Student: The target is a DinB-like domain-containing protein from Ktedonobacterales.

Target sequence: MTEQKSKVELLEMRRGLYTYFDALIAGLSEQQIQMPGVNGDWSVKDHIAHLTFWERLNLLEILKAIEQGTSWTDPGLESTEEVRDKTNQQVYLQNKDRSLADVLSEFQATHQQVMEYLEKLSEEELKTPYAWLGGYTIITWLSEPNGHYQEHEQYIRDWLAR

Starting binder sequence: SEREKRRRKIQGLINLLAFLKKQNKGSNNEEAKKVFLEFAAIVLKFIEELGDDEDMDELIEVIES

Modelled complex:
């Protein structure tokens, strides 16, 4: 049974995640970030755009809904592998020709917006279970190891080690 | 209820397409346009099996937006 974190612990964990990924990115040249072949056709830039999309959809929109007193409909919890793959393909195609500056700016803005909402929400709000979120609280939603960032970090690190 | 679960699934998929469409504003990538319509066809199948006319109207609005 996973212990439920405090608000302070949640903020520290999430800020640490962003700091780790930012440091990884800062160690790369602009040429390296845009080089394809990190994971199939994907560059590091493509991985960044992918992470940004899913965080906006599956975290930022949730936080906005809580702050506004509305609800969120999870497009991904009950979708098939085919829907997930099509979504990822669509995100890749939509972003592959965007400038690096725009992709990085959106990534950073997303992190900043998430942190602002997490800071604004009370301990009580972060520990409130929501039926439309499968009974999760924000704390439990974010308390499991976030394998999504770690998975994409691993692709990048494996590629750099080649 | 099962009807409510089904409606939530369909609404989630329509919202996903709307979110993708908004993120792609101004793009001229022809492959992205093609894949979007293929994705919309998948969602159409869910609506035909599980949804109603209101779901169909909403999907069409997203495609045409």
């Amino acid at each position: 049974m996973t212990e439920q974190k405090s608000k302070v612990e949640l903020l520290e964990m999430r800020r640490g995640l962003y700091t780790y990924f930012d440091a990884l990115i800062a160690g790369l040249s602009e040429q390296q970030i845009q080089m394809p072949g990190v994971n199939g056709d994907w560059s590091v830039k493509d991985h960044i755009a992918h992470l940004t999309f899913w965080e906006r959809l599956n975290l930022l929109e949730i936080l906005k809904a809580i702050e506004q007193g509305t609800s969120w409909t999870d497009p991904g919890l009950e979708s098939t592998e085919e829907v997930r793959d099509k979504t990822n393909q669509q995100v890749y195609l939509q972003n592959k020709d965007r400038s690096l500056a725009d992709v990085l700016s959106e990534f950073q803005a997303t992190h900043q917006q998430v942190m602002e909402y997490l800071e604004k929400l009370s301990e009580e709000e972060l520990k409130t279970p929501y039926a439309w979120l499968g009974g999760y609280t924000i704390i439990t939603w974010l308390s499991e190891p976030n394998g999504h960032y770690q998975e994409h970090e691993q692709y990048i690190r494996d590629w750099l080690a080649r | 209820s099962e009807r409510e679960k089904r409606r939530r699934k369909i609404q989630g998929l329509i919202n996903l397409l709307a979110f993708l469409k908004k993120q792609n504003k101004g793009s001229n990538n022809e492959e992205a346009k093609k894949v979007f319509l293929e994705f919309a066809a998948i969602v159409l199948k869910f609506i035909e099996e599980l949804g109603d006319d209101e779901d169909m109207d909403e999907l069409i609005e997203v495609i045409e937006s």

Tutor: All structures and binding effects here are model predictions, and experiments might show something different.

Student: The first design is E31Y/E38N. Binder Glu31 touches target Leu93, and binder Glu38 forms a salt bridge with target Lys86. What happens?

Tutor: The modelled interface deteriorates sharply, leaving no reliable binding pose. Removing two acids near target lysines may be the cause, though their effects cannot be separated.

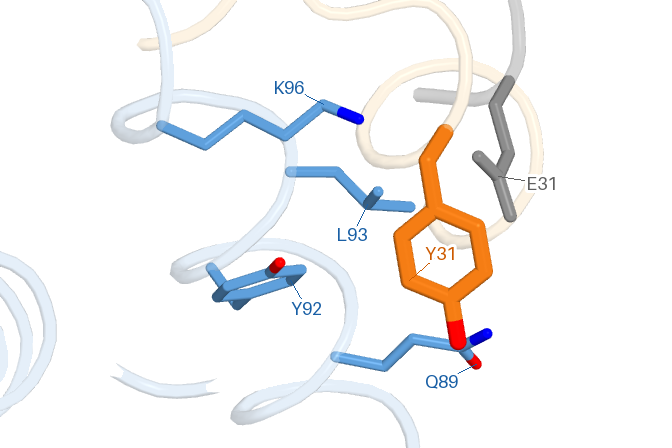
E31Y overlaid on the earlier pose near target Leu93 and Lys96, with the old side chain gray, the new orange and target residues blue. Here and below, any dashes link polar atoms that lie close in one sampled model; the text counts only contacts that most of the models share.

Student: What about F19W/F46Q? Binder Phe19 lies against target Phe53, Arg56, Leu57 and Glu61, while Phe46 has no steady partner.

Tutor: The modelled interface improves, making this the best design so far. Trp19 keeps the same neighbors, and Gln46 finds no steady contact. A broader ring may cover the patch better, or shedding an unused hydrophobic group may help.

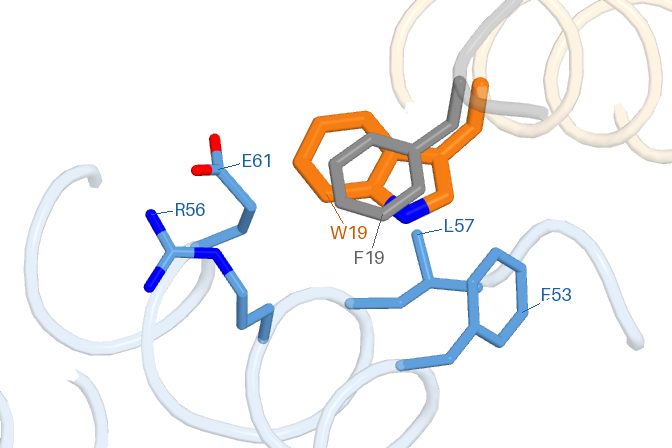
F19W beside target Phe53, Arg56, Leu57 and Glu61.

Student: And W19F/N24G? Trp19 covers that patch, and binder Asn24 touches target Gln94.

Tutor: The modelled interface deteriorates badly, with no convincing pose. Phe19 supported one in the starting design, so I suspect glycine, which removes a side chain and can loosen a helix.

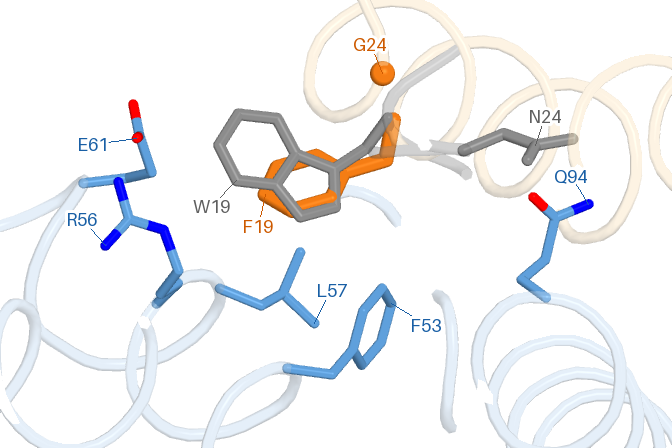
W19F/N24G with target Phe53, Leu57 and Gln94.

Student: In K9T/L13I, binder Lys9 only grazes target Glu78, and Leu13 rests on target Val83.

Tutor: Here the modelled interface deteriorates. Thr9 hydrogen-bonds to target Thr80 and touches Glu82 and Val83, but Ile13 moves to Lys86, which loses its salt bridge with binder Glu38. The binder seems to shift unfavorably.

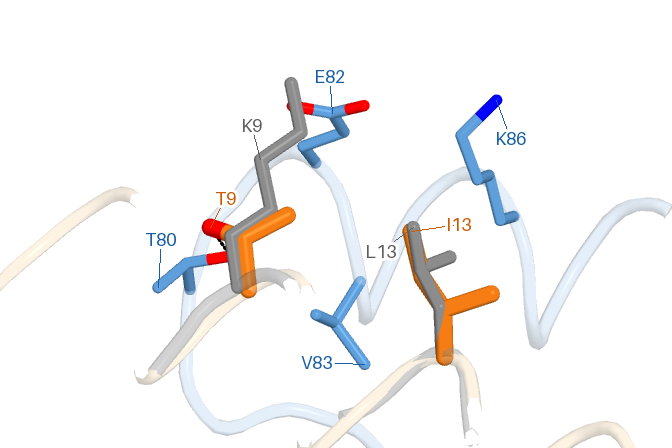
K9T/L13I near target Thr80, Val83 and Lys86, with the old binder overlaid on the new pose.

Student: How about L13S/F39I? Leu13 meets target Val83, and binder Phe39 meets target Val83, Lys86 and Thr87.

Tutor: The modelled interface improves, and both swaps carry forward. Ser13 keeps Val83 and hydrogen-bonds to the backbone of target Thr80, while Ile39 touches Lys86 and Gln90. Smaller side chains may let the binder settle closer, as its Leu16 now reaches target Trp54 and its Trp19 reaches Trp72.

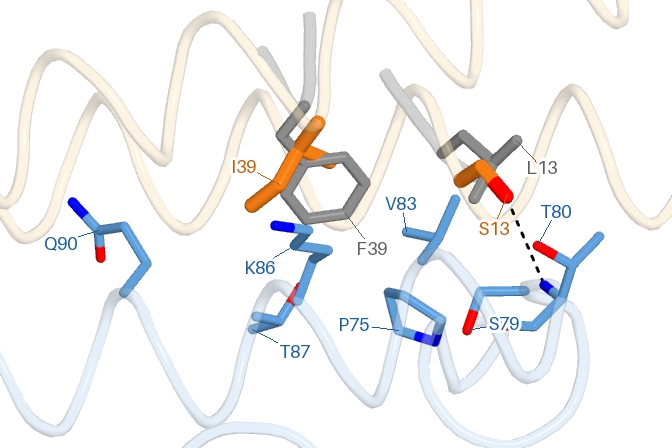
L13S/F39I with target Thr80, Val83, Lys86 and Gln90.

Student: Next is W19Y/V43I. Trp19 contacts target Phe53, Arg56, Leu57, Glu61 and Trp72, and binder Val43 just brushes target Val83.

Tutor: With these, the modelled interface improves, giving a new best design so far. Tyr19 keeps all those partners except Arg56, Ile43 packs against Val83, and binder Ile39 gains target Thr87. Isoleucine's extra carbon plausibly fills a gap, though tyrosine may contribute too.

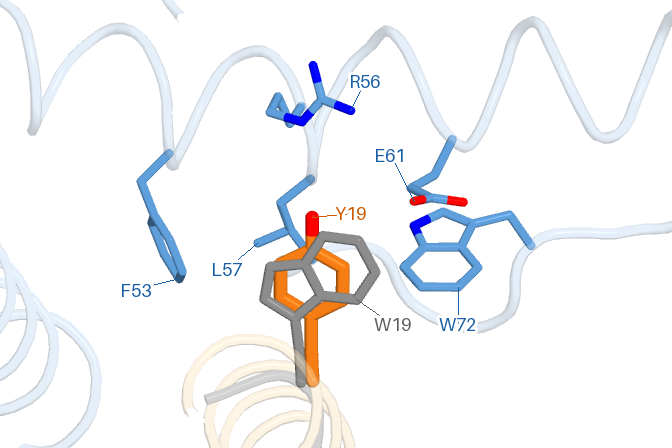
W19Y among target Phe53, Arg56, Leu57, Glu61 and Trp72.

Student: What does A32V/Q46E do? Binder Ala32 touches target Leu93 and Gln94, and its backbone hydrogen-bonds to Gln90. Gln46 by now hydrogen-bonds to target Thr80.

Tutor: The modelled interface deteriorates. Val32 keeps its neighbors but loses the hydrogen bond, and Glu46 lets go of Thr80. Valine may crowd a tight spot, and glutamate lacks glutamine's hydrogen-bond donor.

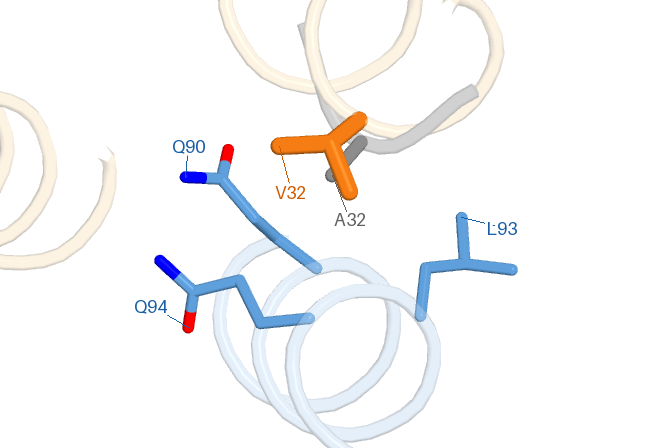
A32V beside target Gln90, Leu93 and Gln94.

Student: Consider E31D/V35S. Glu31 touches target Leu93 and now pairs with Lys96, while binder Val35 meets target Gln89, Gln90 and Leu93.

Tutor: The modelled interface is essentially unchanged, so neither swap is kept. Asp31 retains only Leu93, and Ser35 only Gln90. A new salt bridge from binder Arg8 to target Glu78 may offset the losses.

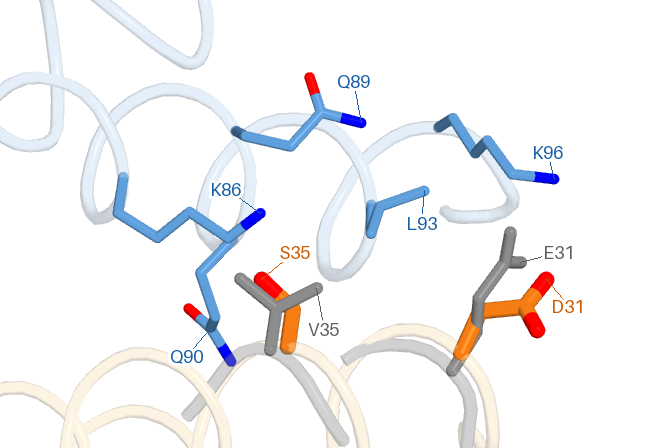
E31D/V35S near target Gln89, Gln90, Leu93 and Lys96.

Student: And Y19F/L20P? Tyr19 sits on the target's Phe53 patch, and binder Leu20 touches target Phe53, Thr87 and Gln90.

Tutor: The modelled interface deteriorates severely, and no dependable pose emerges. Proline is the likelier cause, since it disrupts backbone hydrogen bonding within the binder's first helix.

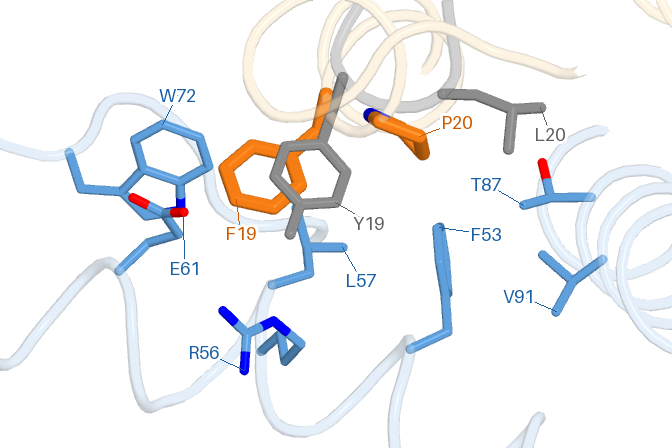
Y19F/L20P overlaid on the earlier pose near target Phe53, Trp72 and Thr87.

Student: What of S13L/Q46N? Ser13 touches target Ser79 and Val83, and both old residues hydrogen-bond to target Thr80.

Tutor: The modelled interface deteriorates. Leu13 keeps only Val83, and both bonds to Thr80 disappear. Leucine has no hydroxyl, and asparagine is probably too short to reach.

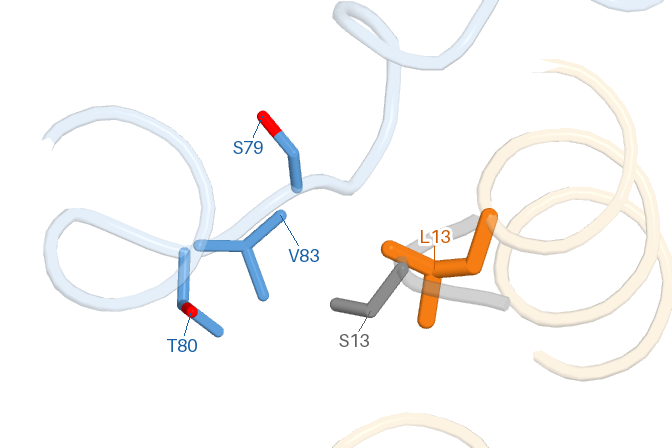
S13L beside target Ser79, Thr80 and Val83.

Student: Then Y19F/N24H? Tyr19's partners include target Trp72, and Asn24 hydrogen-bonds to target Gln90 while touching Gln94.

Tutor: Again the modelled interface deteriorates. Phe19 trades Trp72 for Arg56, and His24 keeps Gln94 without the Gln90 bond. Asparagine's compact amide may fit better, although losing tyrosine's hydroxyl could also matter.

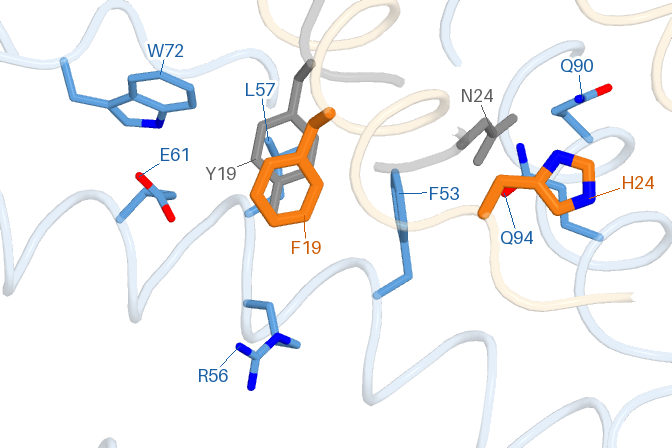
Y19F/N24H with target Arg56, Trp72, Gln90 and Gln94.

Student: How does L20N/E31V fare? Leu20 lies against target Phe53, Thr87 and Gln90, and Glu31 against target Leu93 and Lys96.

Tutor: The modelled interface deteriorates drastically, and the binder has no trustworthy placement. Putting a polar amide against Phe53 could be costly, as could removing the charge beside Lys96.

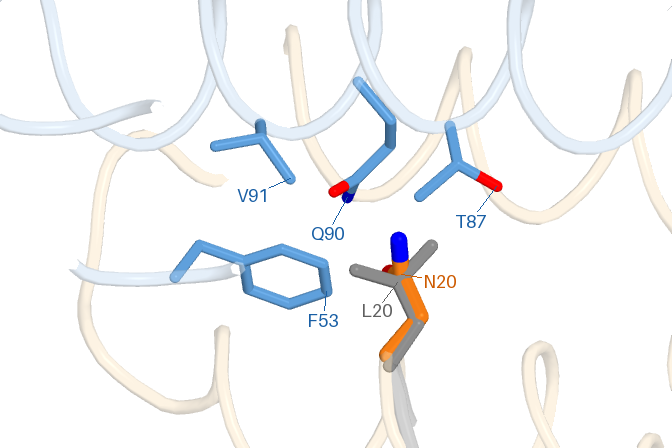
L20N overlaid on the earlier pose near target Phe53, Thr87 and Gln90.

Student: In R8L/Q11Y, binder Arg8 skims target Glu78, and Gln11 has no regular partner.

Tutor: The modelled interface stays about the same, and the swaps are set aside. Leu8 still only skims Glu78, and Tyr11 finds no steady contact. Both positions appear peripheral.

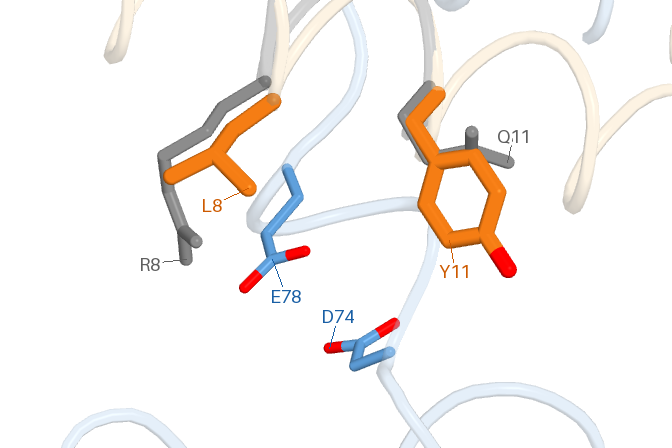
R8L/Q11Y near target Asp74 and Glu78.

Student: What about S13Y/A32Y? Ser13 sits by target Ser79, Thr80 and Val83, and Ala32 by target Gln90, Leu93 and Gln94.

Tutor: The modelled interface deteriorates greatly. Both tyrosines keep those contacts, and Tyr32 adds a hydrogen bond to Leu93's backbone, so local contacts do not explain it. Binder Leu16 loses target Trp54 and Arg84, suggesting that the added bulk disturbs the fit elsewhere.

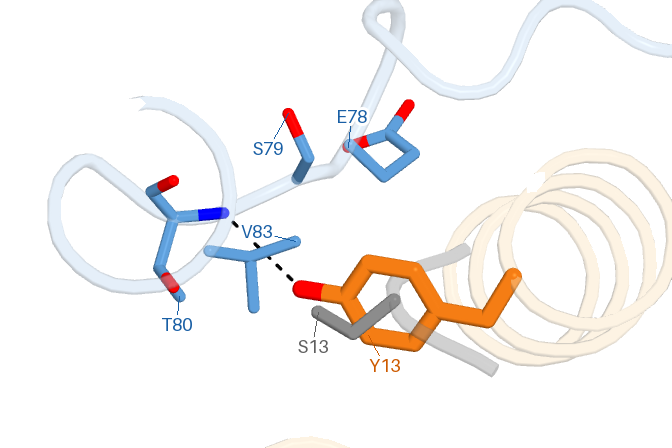
S13Y beside target Ser79, Thr80 and Val83.

Student: And N29S/I39V? Asn29, in the binder's loop, hydrogen-bonds to the backbone of target Leu93. Ile39 touches target Lys86, Thr87 and Gln90.

Tutor: The modelled interface deteriorates. Ser29 has no steady contact, and Val39 keeps only Lys86. Both replacements are probably too short.

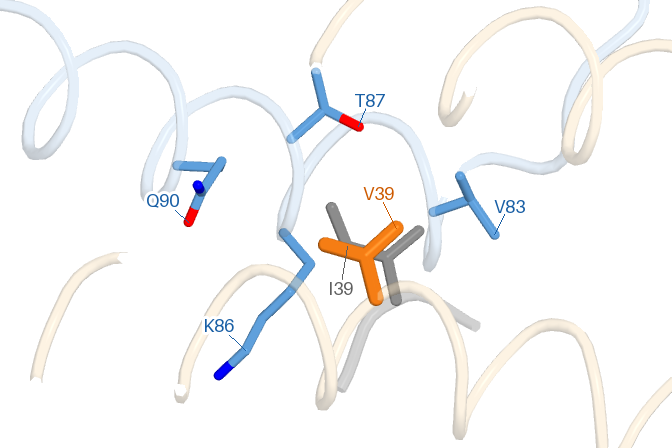
I39V with target Lys86, Thr87 and Gln90.

Student: Take Y19I/A32W. Tyr19 spans target Phe53, Leu57, Glu61 and Trp72, while Ala32 nestles against target Gln90, Leu93 and Gln94.

Tutor: This pair makes the modelled interface deteriorate. Ile19 reaches only Leu57, suggesting that the patch needs a ring. Trp32 hydrogen-bonds to Gln94 but loses Leu93, and may displace binder Asn24, which loses Gln90 and Gln94.

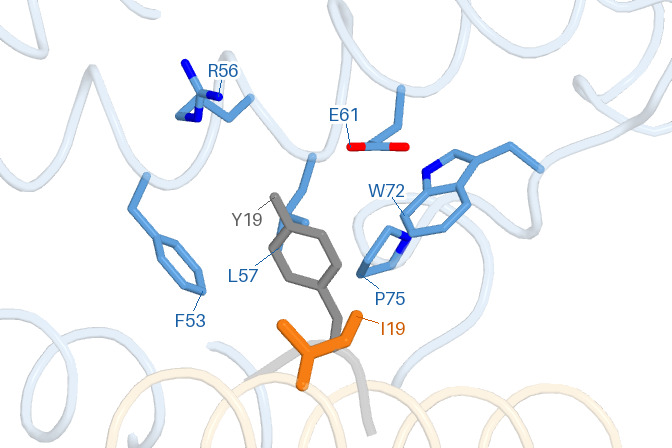
Y19I among target Phe53, Leu57, Glu61 and Trp72.

Student: What happens with G12L/Q46L? Binder Gly12 lightly touches target Glu78 and Ser79, and Gln46 bonds to target Thr80.

Tutor: The modelled interface deteriorates. Leu12 gains packing against target Pro75 and Glu78, but binder Lys9, Ser13 and Leu46 all lose their contacts with Thr80. Leu12 may push that target loop away, and Leu46's side chain cannot hydrogen-bond.

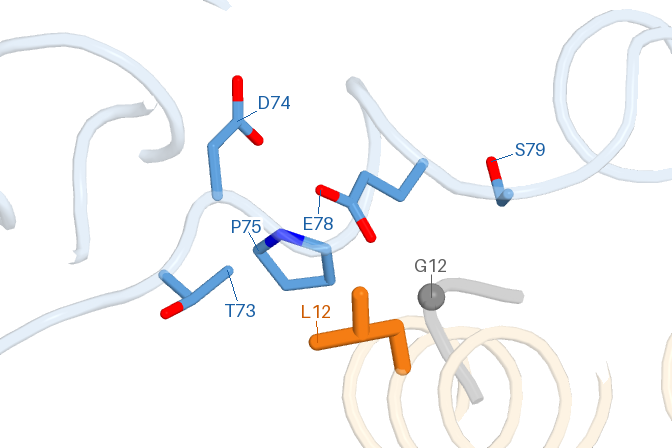
G12L beside target Pro75, Glu78 and Ser79.

Student: And N29L/E31R? Asn29 bonds to target Leu93's backbone, and Glu31 pairs with target Lys96.

Tutor: The modelled interface deteriorates steeply, with no credible pose. Leucine removes the bonding amide, and arginine may repel Lys96. Every design lacking an acid at 31 has lost its pose, though always with a second swap present.

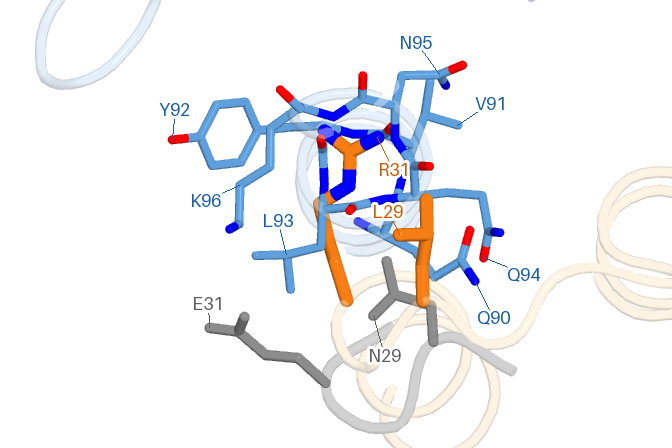
N29L/E31R overlaid on the earlier pose near target Leu93 and Lys96.

Student: How about Q11E/Q23H? Gln11 has no steady partner, and binder Gln23 only brushes target Phe53.

Tutor: The modelled interface deteriorates. Glu11 stays unengaged, and His23 grazes target Glu61 and Gln94. These contacts explain little, but binder Asn24 and Ser27 lose their hydrogen bonds to target Gln90 and Gln94, which may matter.

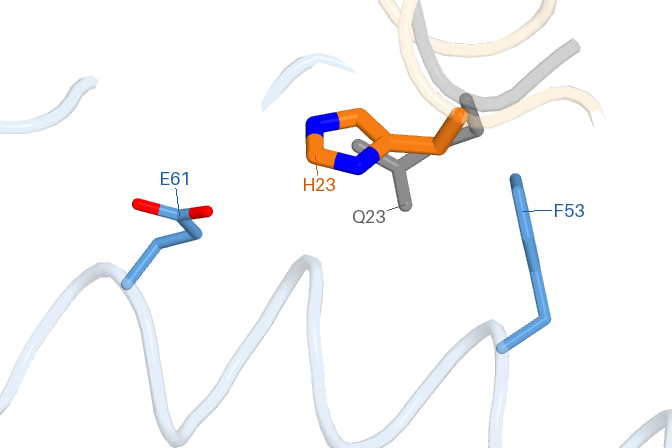
Q23H near target Phe53 and Glu61.

Student: Which design is best overall?

Tutor: The one reached with W19Y/V43I, which carries L13S/F19Y/F39I/V43I/F46Q relative to the start. Its modelled interface improves greatly on the original and is confidently predicted.

Its sequence is: SEREKRRRKIQGSINLLAYLKKQNKGSNNEEAKKVFLEIAAIILKQIEELGDDEDMDELIEVIES

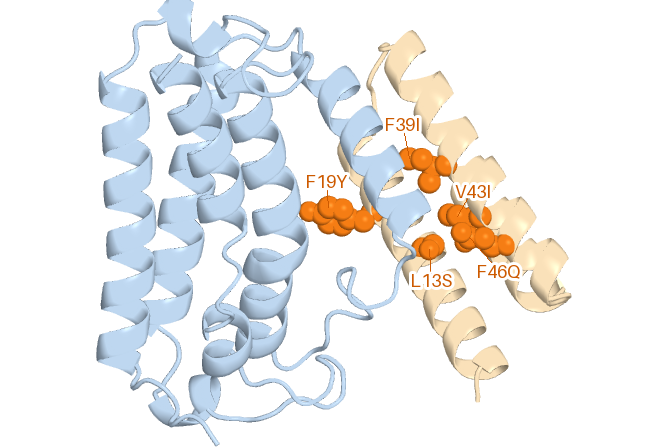
The final complex, with the target pale blue, the binder pale orange and side chains that differ from the start as orange spheres.

Student: So what does this target want from a binder?

Tutor: Since the swaps came in pairs, individual preferences are inferences. On the binder's first helix, the predictions favor an aromatic ring at 19, tyrosine in the best design, against target Phe53, Leu57, Glu61 and Trp72. Leu16 and Leu20 extend that packing to target Trp54 and Thr87. On the second helix, they favor isoleucines at 39 and 43, along the target helix from Val83 to Gln90.

Around this core, they favor binder Ser13 and Gln46 bonding to target Thr80, and binder Asn24, Ser27 and Asn29 bonding to target Gln90, Gln94 and Leu93's backbone, respectively. Acids at 31 and 38 suit target Lys96 and Lys86.

They disfavor bulk at binder positions 12, 13 and 32, proline or a polar residue at 20, glycine at 24, and removing the negative charge at 31.